# Mutating a nanobody against a Trichosporonaceae thioesterase

The binder covers a mostly helical surface that mixes arginines, glutamates and small hydrophobic side chains. This surface belongs to a thioesterase domain-containing protein from Trichosporonaceae, and the binder is a 116-residue nanobody.

Target sequence: MATETEQRQQQDTATDSRTRTMVPAVEEDTVLLARWLRRMPFAGDTFASSCRAIEAEPLPPINAKGGRDAEGWTAVYEVTVKPEWVNGMGGLHGAAAAWIVDMFTNTSINRLATDTWNPWGPSINIEMNYYAPAMIGTRLRVETVIERMGASISTCRCLISDATTGRRVAGGMHTTMRPAGRKHNPNILLLPERKKPFAKL

Starting nanobody: EVQLVESGGGLVQAGGSLRLSCAASGSISSNDDMGWYRQAPGKQRVVVASILGGKLILYSNSVKGRFTISRDNAKNTVYLQMNSLKPEDTAVYYCWLDTLNWEEYWGQGTQVTVSS

A model of the two together, with the target as the first chain:
Amino acid sequence: MATETEQRQQQDTATDSRTRTMVPAVEEDTVLLARWLRRMPFAGDTFASSCRAIEAEPLPPINAKGGRDAEGWTAVYEVTVKPEWVNGMGGLHGAAAAWIVDMFTNTSINRLATDTWNPWGPSINIEMNYYAPAMIGTRLRVETVIERMGASISTCRCLISDATTGRRVAGGMHTTMRPAGRKHNPNILLLPERKKPFAKL
Amino acid sequence: EVQLVESGGGLVQAGGSLRLSCAASGSISSNDDMGWYRQAPGKQRVVVASILGGKLILYSNSVKGRFTISRDNAKNTVYLQMNSLKPEDTAVYYCWLDTLNWEEYWGQGTQVTVSS
Repeated sequence: MATETEQRQQQDTATDSRTRTMVPAVEEDTVLLARWLRRMPFAGDTFASSCRAIEAEPLPPINAKGGRDAEGWTAVYEVTVKPEWVNGMGGLHGAAAAWIVDMFTNTSINRLATDTWNPWGPSINIEMNYYAPAMIGTRLRVETVIERMGASISTCRCLISDATTGRRVAGGMHTTMRPAGRKHNPNILLLPERKKPFAKL
Repeated sequence: EVQLVESGGGLVQAGGSLRLSCAASGSISSNDDMGWYRQAPGKQRVVVASILGGKLILYSNSVKGRFTISRDNAKNTVYLQMNSLKPEDTAVYYCWLDTLNWEEYWGQGTQVTVSS
């Protein structure tokens, strides 16, 4: 039938300025995300209990330098606002929003690491903008986009929106820098093919 | 070093139940992550259930409501109670453990076969 071709052509026309192939997450991706988040001593357990991996672009191939040309790489996660994340007015605390930006951008940076390349490091800047409250039970769509991943510096932006209405809640830009002299360590693989080759078992 | 030994697999009729056990030995913390994966013939391994840090329990949608994961920290054993079994549950079930230092261990697997 010509319907699938016509739908693809309409999609391309409607979204040609930003069209991306997003791969839906599988359930193991959420397990890996929760394992990663719960190990953050500051608030990791509560955010891990509510997290989901939603979708991401395919990993860019490893380039000739052993890294990836990762600018623009987009991943989407979800958390649902829990009572312990709210401010005195009952909406998502600004610090909780900053935690989400901090940790989910770090998640995306570490998902792109290779055996020889991981520019992740301590935060040198987190800039936040706050647009609207999000009440307990709101499903938050957390979209990260790599702005830059160089040899030692990573910049990743994050937009937090209401997953149901699309309303912007908060957003931020997170810059990290790998300290001089620290070797690249592969430390986390959110995609199963990097961490768990069953053929080796 | 950690070793994982699964038991409890077998052949069961659809609608039946099985209880899998995985005994872990070696340097293990109650705060380590444990769980169950399965691999059907010709398919990729997929997660079934996990218990992260002995506290956070996650189930795949295909087993939610039918399977229950639990952990006995005194025995370093994780269990998977599988009820209302379906032929689609036929697979080799693997126990896994992930330490806080990101060291992963896998059991050798136990076959579960659900006949119609």

All structures and binding effects here are computed, not measured. Numbering runs sequentially along each chain and follows no antibody scheme. Mutations are always in the nanobody, and target residues are labelled as such. Each design is compared with the template, the best design up to that point.

## L58S

Q: Leu58 in CDR2 rests against target Val31. What happens with a small, polar serine there?

A: The mutation is computed to be strongly unfavorable, and the complex has no reliable pose. Serine probably leaves the valine's nonpolar surface uncovered. The starting design remains the template.

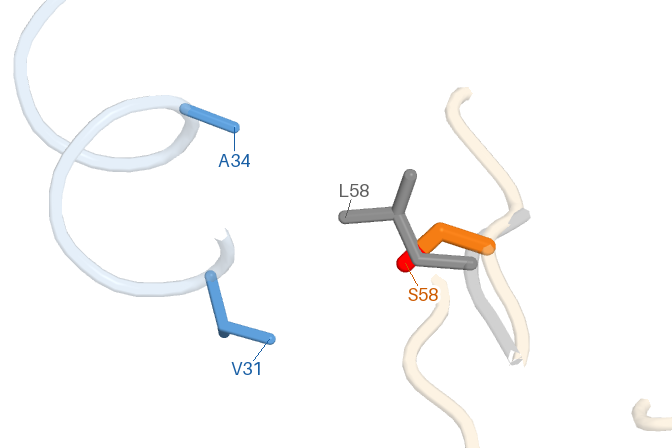
L58S near target Val31 and Ala34, with the old side chain gray, the new one orange and target residues blue. Dashes in these pictures mark polar contacts in a single prediction; a bond that most other predictions lack is treated as absent in the text.

## K55S/E104G

Q: Lys55 in CDR2 forms a salt bridge with target Asp45, and Glu104 in CDR3 forms one with target Arg35. What does removing both charges do?

A: The pair is computed to be strongly favorable and becomes the template. Ser55 has no consistent partner, and Gly104 only grazes target Lys196. Neither bridge appears essential, but the contacts do not explain the gain, and neither mutation can be credited alone.

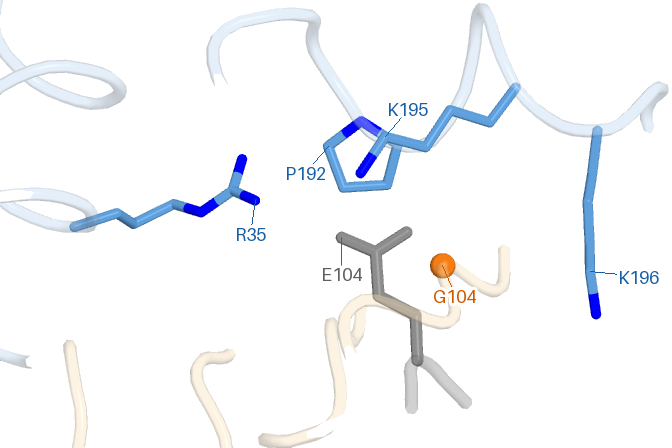
E104G with target Arg35, Pro192, Lys195 and Lys196.

## L52I/L100V

Q: Leu52 in CDR2 lies against target Ala34 and Arg35, while Leu100 in CDR3 brushes target Arg38 and Arg39. How do β-branched replacements fare?

A: They are computed to be very unfavorable, with no dependable pose. Both sites stay hydrophobic, so shape may matter at one or both.

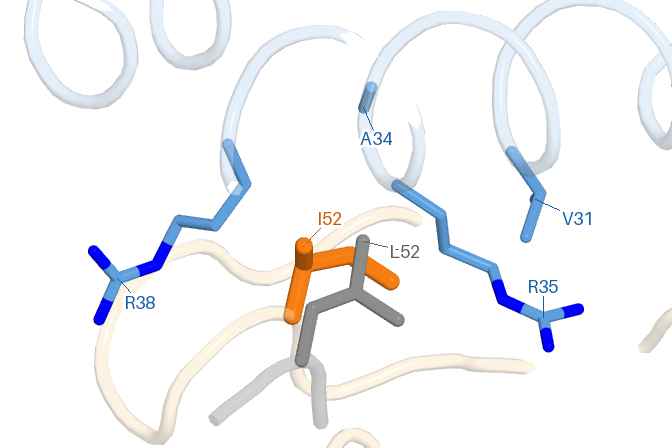
L52I with target Val31, Ala34, Arg35 and Arg38.

## L100A/G104F

Q: Leu100 lightly touches target Arg38 and Arg39, and Gly104 grazes target Lys196. What if the first shrinks and the second grows?

A: The result is computed to be neutral, so the template stays. Ala100 still brushes target Arg39, Phe104 finds no lasting partner, and nanobody Trp96 loses its packing on target Arg35. Both positions seem peripheral, although opposing effects could cancel.

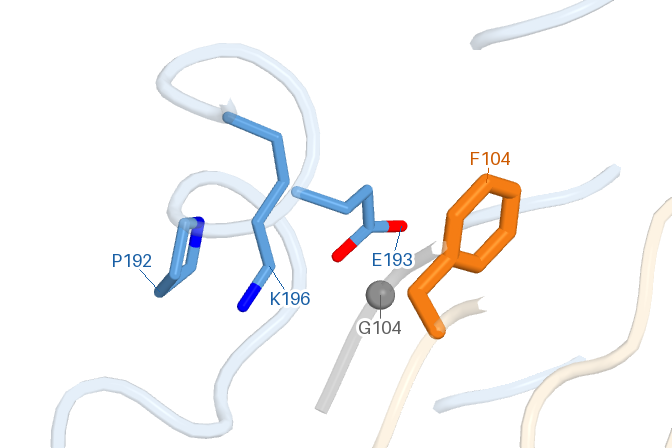
G104F with target Pro192, Glu193 and Lys196.

## L52F/L100F

Q: What do aromatic rings do in place of Leu52, against target Ala34 and Arg35, and Leu100, at the edge of target Arg38 and Arg39?

A: This design is computed to be unfavorable. Phe52 spreads over target Val31, Ala34, Arg35 and Arg38, and Phe100 settles on target Arg39, while nanobody Trp96 loses target Arg35. Broader contact evidently need not mean a better fit.

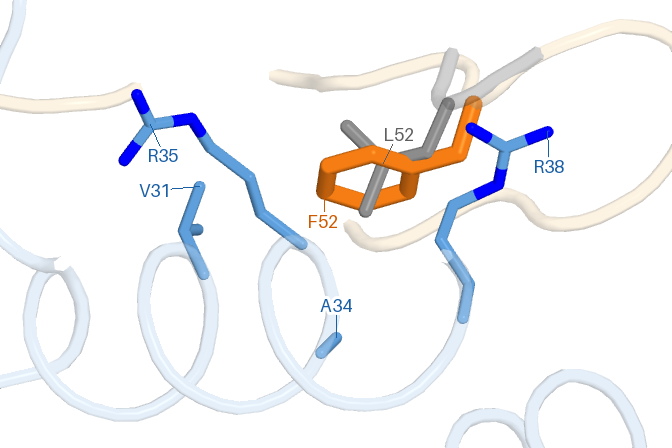
L52F with target Val31, Ala34, Arg35 and Arg38.

## G53Q

Q: Gly53 in CDR2 just reaches target Arg38. What follows when it gains a glutamine side chain?

A: The change is computed to be strongly unfavorable, and the pose shifts. Gln53 and nanobody Leu56 pack against target Arg38, which also hydrogen-bonds to Ser55 and the Leu52 backbone. Nanobody Asp33, however, loses its salt bridge to that arginine. The added bulk probably disturbs an arrangement that the new contacts cannot replace.

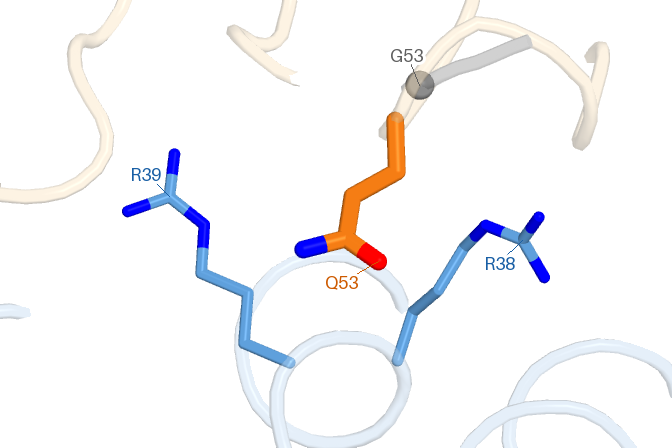
G53Q with target Arg38 and Arg39.

## L58T

Q: How does threonine, with a methyl group beside its hydroxyl, compare with Leu58 against target Val31?

A: Like serine, it is computed to be very unfavorable and gives no trustworthy pose. Leucine's longer, fully nonpolar side chain seems to be what covers the valine.

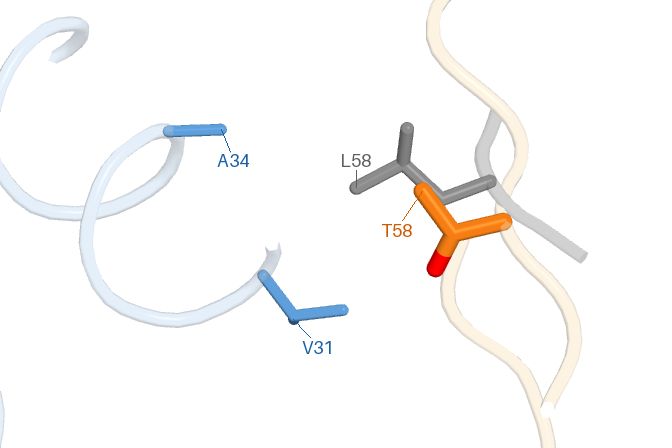
L58T with target Val31 and Ala34.

## L52W/D98Y

Q: Leu52 contacts target Ala34 and Arg35. Asp98 in CDR3 lies against target Arg35 and forms salt bridges with it and Arg39. What do large aromatics do here?

A: Together they are computed to be strongly unfavorable, and the pose is unresolved. Tyrosine cannot balance the arginines' charge, and tryptophan may crowd the helix; either could be responsible.

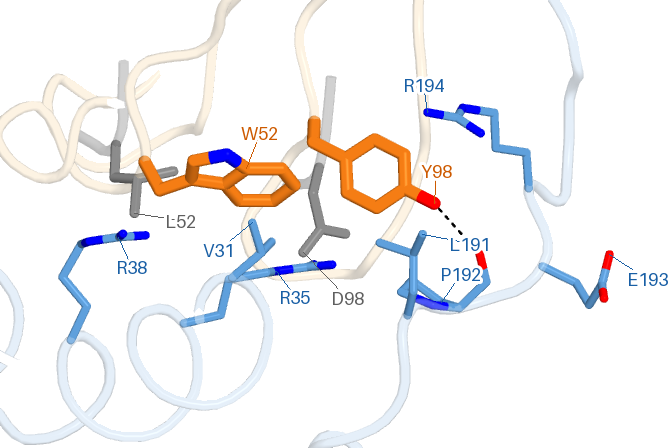
L52W/D98Y with target residues including Val31, Arg35, Arg38 and Leu191 to Arg194.

## N31E/L52D

Q: Asn31 in CDR1 has a backbone hydrogen bond to target Arg38, and Leu52 sits on target Ala34 and Arg35. What is the effect of making both acidic?

A: The effect is computed to be heavily unfavorable, with no reliable placement. Although arginines are close by, Asp52 would put a charge against an alanine methyl group, a plausible cost. The share due to Glu31 is unknown.

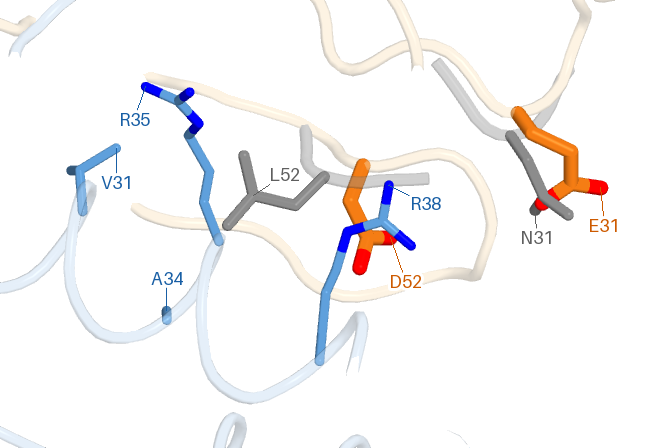
N31E/L52D laid onto the template's pose, with target Val31, Ala34, Arg35 and Arg38.

## N31R/D33Q

Q: Asn31 hydrogen-bonds to target Arg38 through its backbone, and Asp33, also in CDR1, pairs with target Arg35, Arg38 and Arg39. What if the loop becomes more positive?

A: That is computed to be strongly unfavorable, and no convincing pose emerges. Removing an acid and adding an arginine probably sets up repulsion with the target's arginines.

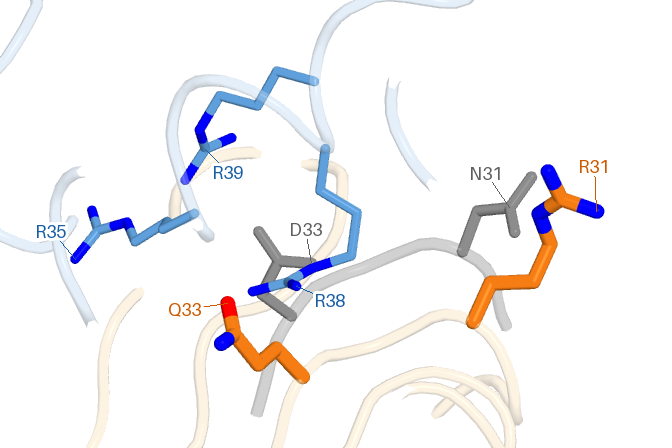
N31R/D33Q with target Arg35, Arg38 and Arg39.

## S50G/L100S

Q: Ser50 in CDR2 grazes target Val31, and Leu100 brushes target Arg38 and Arg39. How does trimming both turn out?

A: It is computed to be very unfavorable, leaving the pose uncertain. Such light contacts do not explain so large a loss. Glycine might loosen the strand leading into CDR2, but Ser100 could also contribute.

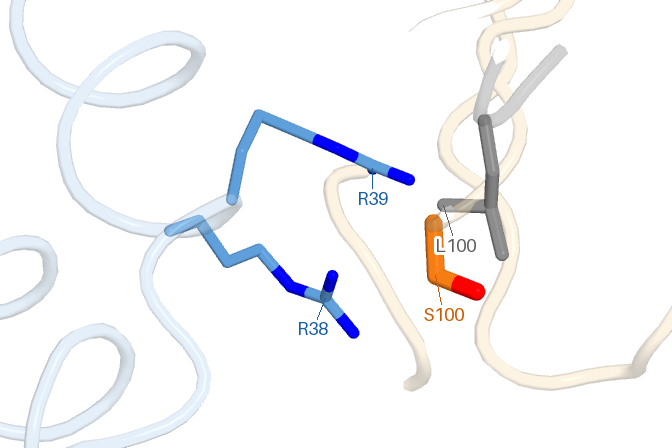
L100S with target Arg38 and Arg39.

## S50T

Q: Ser50 makes only glancing contact with target Val31. What does an extra methyl group do?

A: This mutation is computed to be favorable and joins K55S/E104G in the template. Thr50 packs against target Val31, and nanobody Asn31 gains a side-chain hydrogen bond to target Arg38. The methyl probably fills a small gap while the hydroxyl is retained.

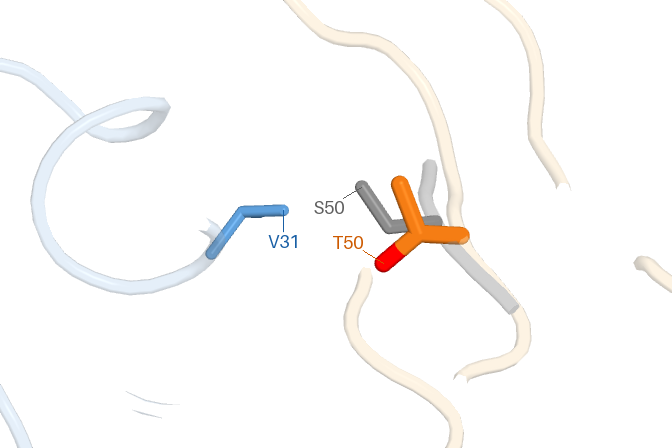
S50T with target Val31.

## D32Y/T99W

Q: Asp32 in CDR1 skims target Arg38, and the Thr99 backbone in CDR3 hydrogen-bonds to target Arg39. How do aromatic replacements perform?

A: They are computed to be strongly unfavorable. Tyr32 has no stable contact, while Trp99 keeps the backbone bond and nanobody Trp96 picks up target Leu191. Backbone hydrogen bonds from Asn31 to target Arg38 and from Asp98 to target Arg39 disappear, suggesting that the rings disturb the loops. Losing an acid may add to the cost.

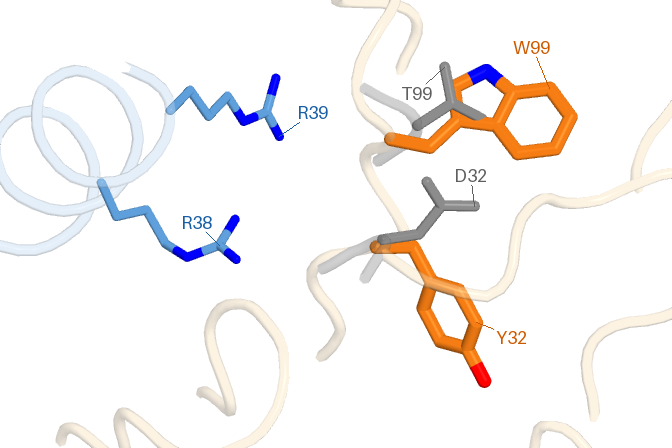
D32Y/T99W with target Arg38 and Arg39.

## T50I

Q: Thr50 packs against target Val31. What happens with the larger, fully hydrophobic isoleucine?

A: The swap is computed to be unfavorable. Ile50 still contacts target Val31, but nanobody Val47 no longer does, and Asn31 loses its side-chain bond to target Arg38. The space seems to suit threonine's size, and its hydroxyl may matter too.

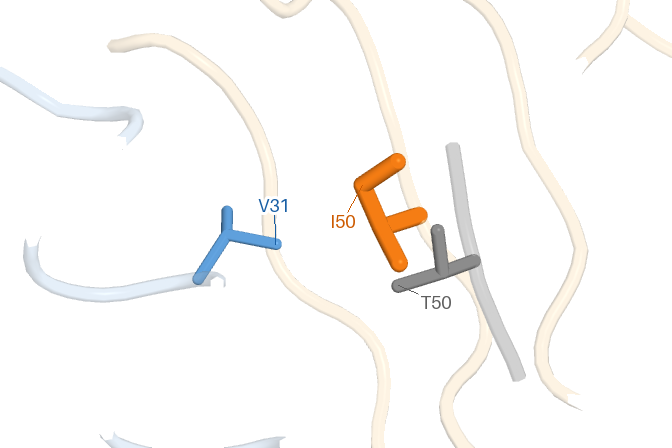
T50I with target Val31.

## G53A/D98N

Q: Gly53 skims target Arg38. Asp98 forms salt bridges with target Arg35 and Arg39, plus a backbone bond to the latter. What comes of adding a methyl to one and neutralizing the other?

A: The combination is computed to be strongly unfavorable, without a dependable pose. Asparagine keeps the shape but gives up the charge, and position 53 may have no room for a side chain. The two explanations cannot be separated.

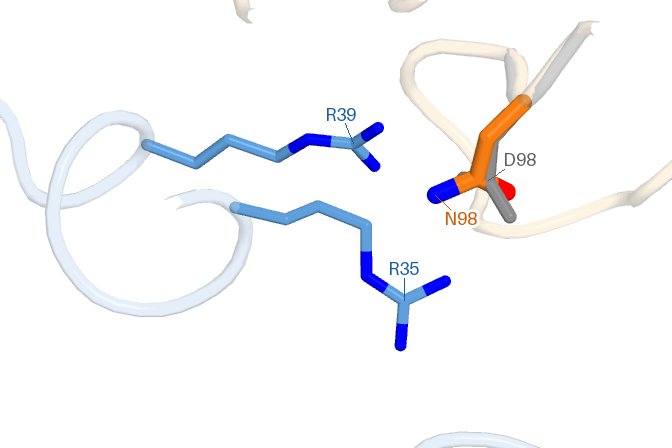
D98N laid onto the template's pose, with target Arg35 and Arg39.

## L56Q/L58F

Q: Leu56 in CDR2 rests on target Ala48 and Ser49, and Leu58 on target Val31. How do an amide and a ring compare?

A: A large, unfavorable change is computed. Gln56 hydrogen-bonds to the backbone of target Ala48 and Phe58 still covers target Val31, but nanobody Asp98 loses its backbone bond to target Arg39. The new bond may not repay the lost leucine packing, or the ring may seat the binder differently.

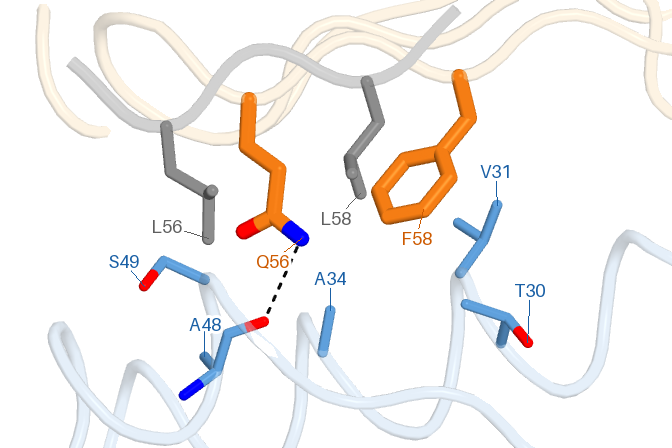
L56Q/L58F with target Thr30, Val31, Ala34, Ala48 and Ser49.

## D33Y/Y105P

Q: Asp33 forms salt bridges with target Arg38 and Arg39, while Tyr105 in CDR3 has no regular partner. What do tyrosine and proline, respectively, bring?

A: They are computed to be very unfavorable, and the binder cannot be placed reliably. The missing charge is a likely cause, though proline could also distort the base of CDR3.

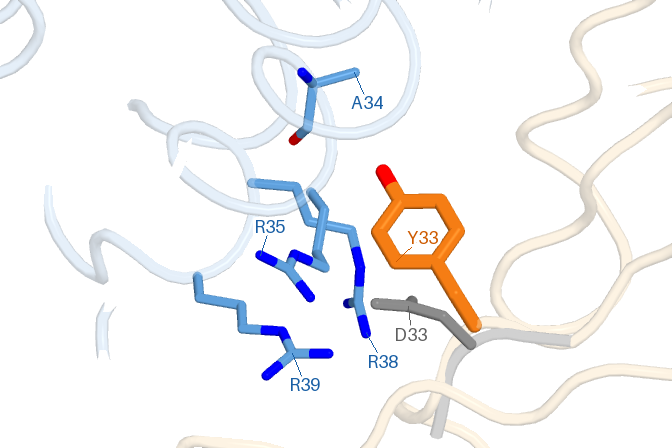
D33Y laid onto the template's pose, with target Ala34, Arg35, Arg38 and Arg39.

## D33W/L56K

Q: Asp33 pairs with target Arg38 and Arg39, and Leu56 lies on target Ala48 and Ser49. What happens with tryptophan at 33 and lysine at 56?

A: This too is computed to be strongly unfavorable, with no credible pose. Tryptophan cannot form the salt bridges, and lysine brings charge to an uncharged patch. Every replacement of Asp33 fares poorly, though always alongside another mutation.

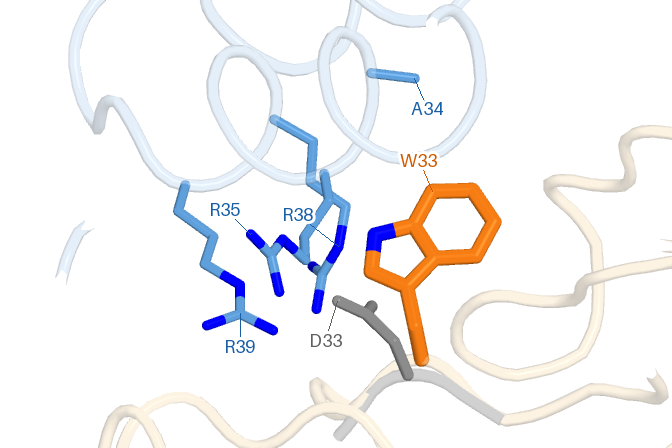
D33W laid onto the template's pose, with target Ala34, Arg35, Arg38 and Arg39.

## The best design

The best design is S50T/K55S/E104G. It has a confidently predicted interface and is computed to be much more favorable than the start.

Final nanobody: EVQLVESGGGLVQAGGSLRLSCAASGSISSNDDMGWYRQAPGKQRVVVATILGGSLILYSNSVKGRFTISRDNAKNTVYLQMNSLKPEDTAVYYCWLDTLNWEGYWGQGTQVTVSS

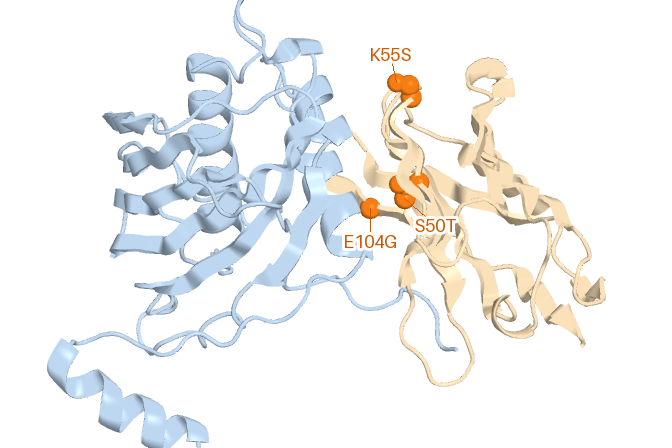
The final complex, with the target pale blue, the nanobody pale orange and the mutated side chains as orange spheres.

## What this target wants

The predictions favor short acidic side chains at nanobody positions 33 and 98, facing target Arg35, Arg38 and Arg39. Hydrogen bonds from Asn31 and the backbones of Asp98 and Thr99 support this cluster, as does packing by Leu100 and Trp102. Gly53 leaves room beside target Arg38.

They also favor closely fitted aliphatic packing: Val47, Thr50 and Leu58 around target Val31, Leu52 on target Ala34, and Leu56 on target Ala48 and Ser49. The evidence is most direct at 50 and 58, where single mutations were compared.

Several framework contacts are never varied. Tyr37 hydrogen-bonds to target Glu28, Ser60 and Asn61 do so to target Glu27, and Trp106 lies against target Phe198. The original salt bridges at 55 and 104 appear dispensable.

On these predictions, avoid small polar residues at 58, bulk at 53, and anything much larger than threonine at 50. Paired mutations also caution against removing the acids at 33 and 98, replacing Leu52 or Leu56, and adding aromatic rings simply to enlarge the contact.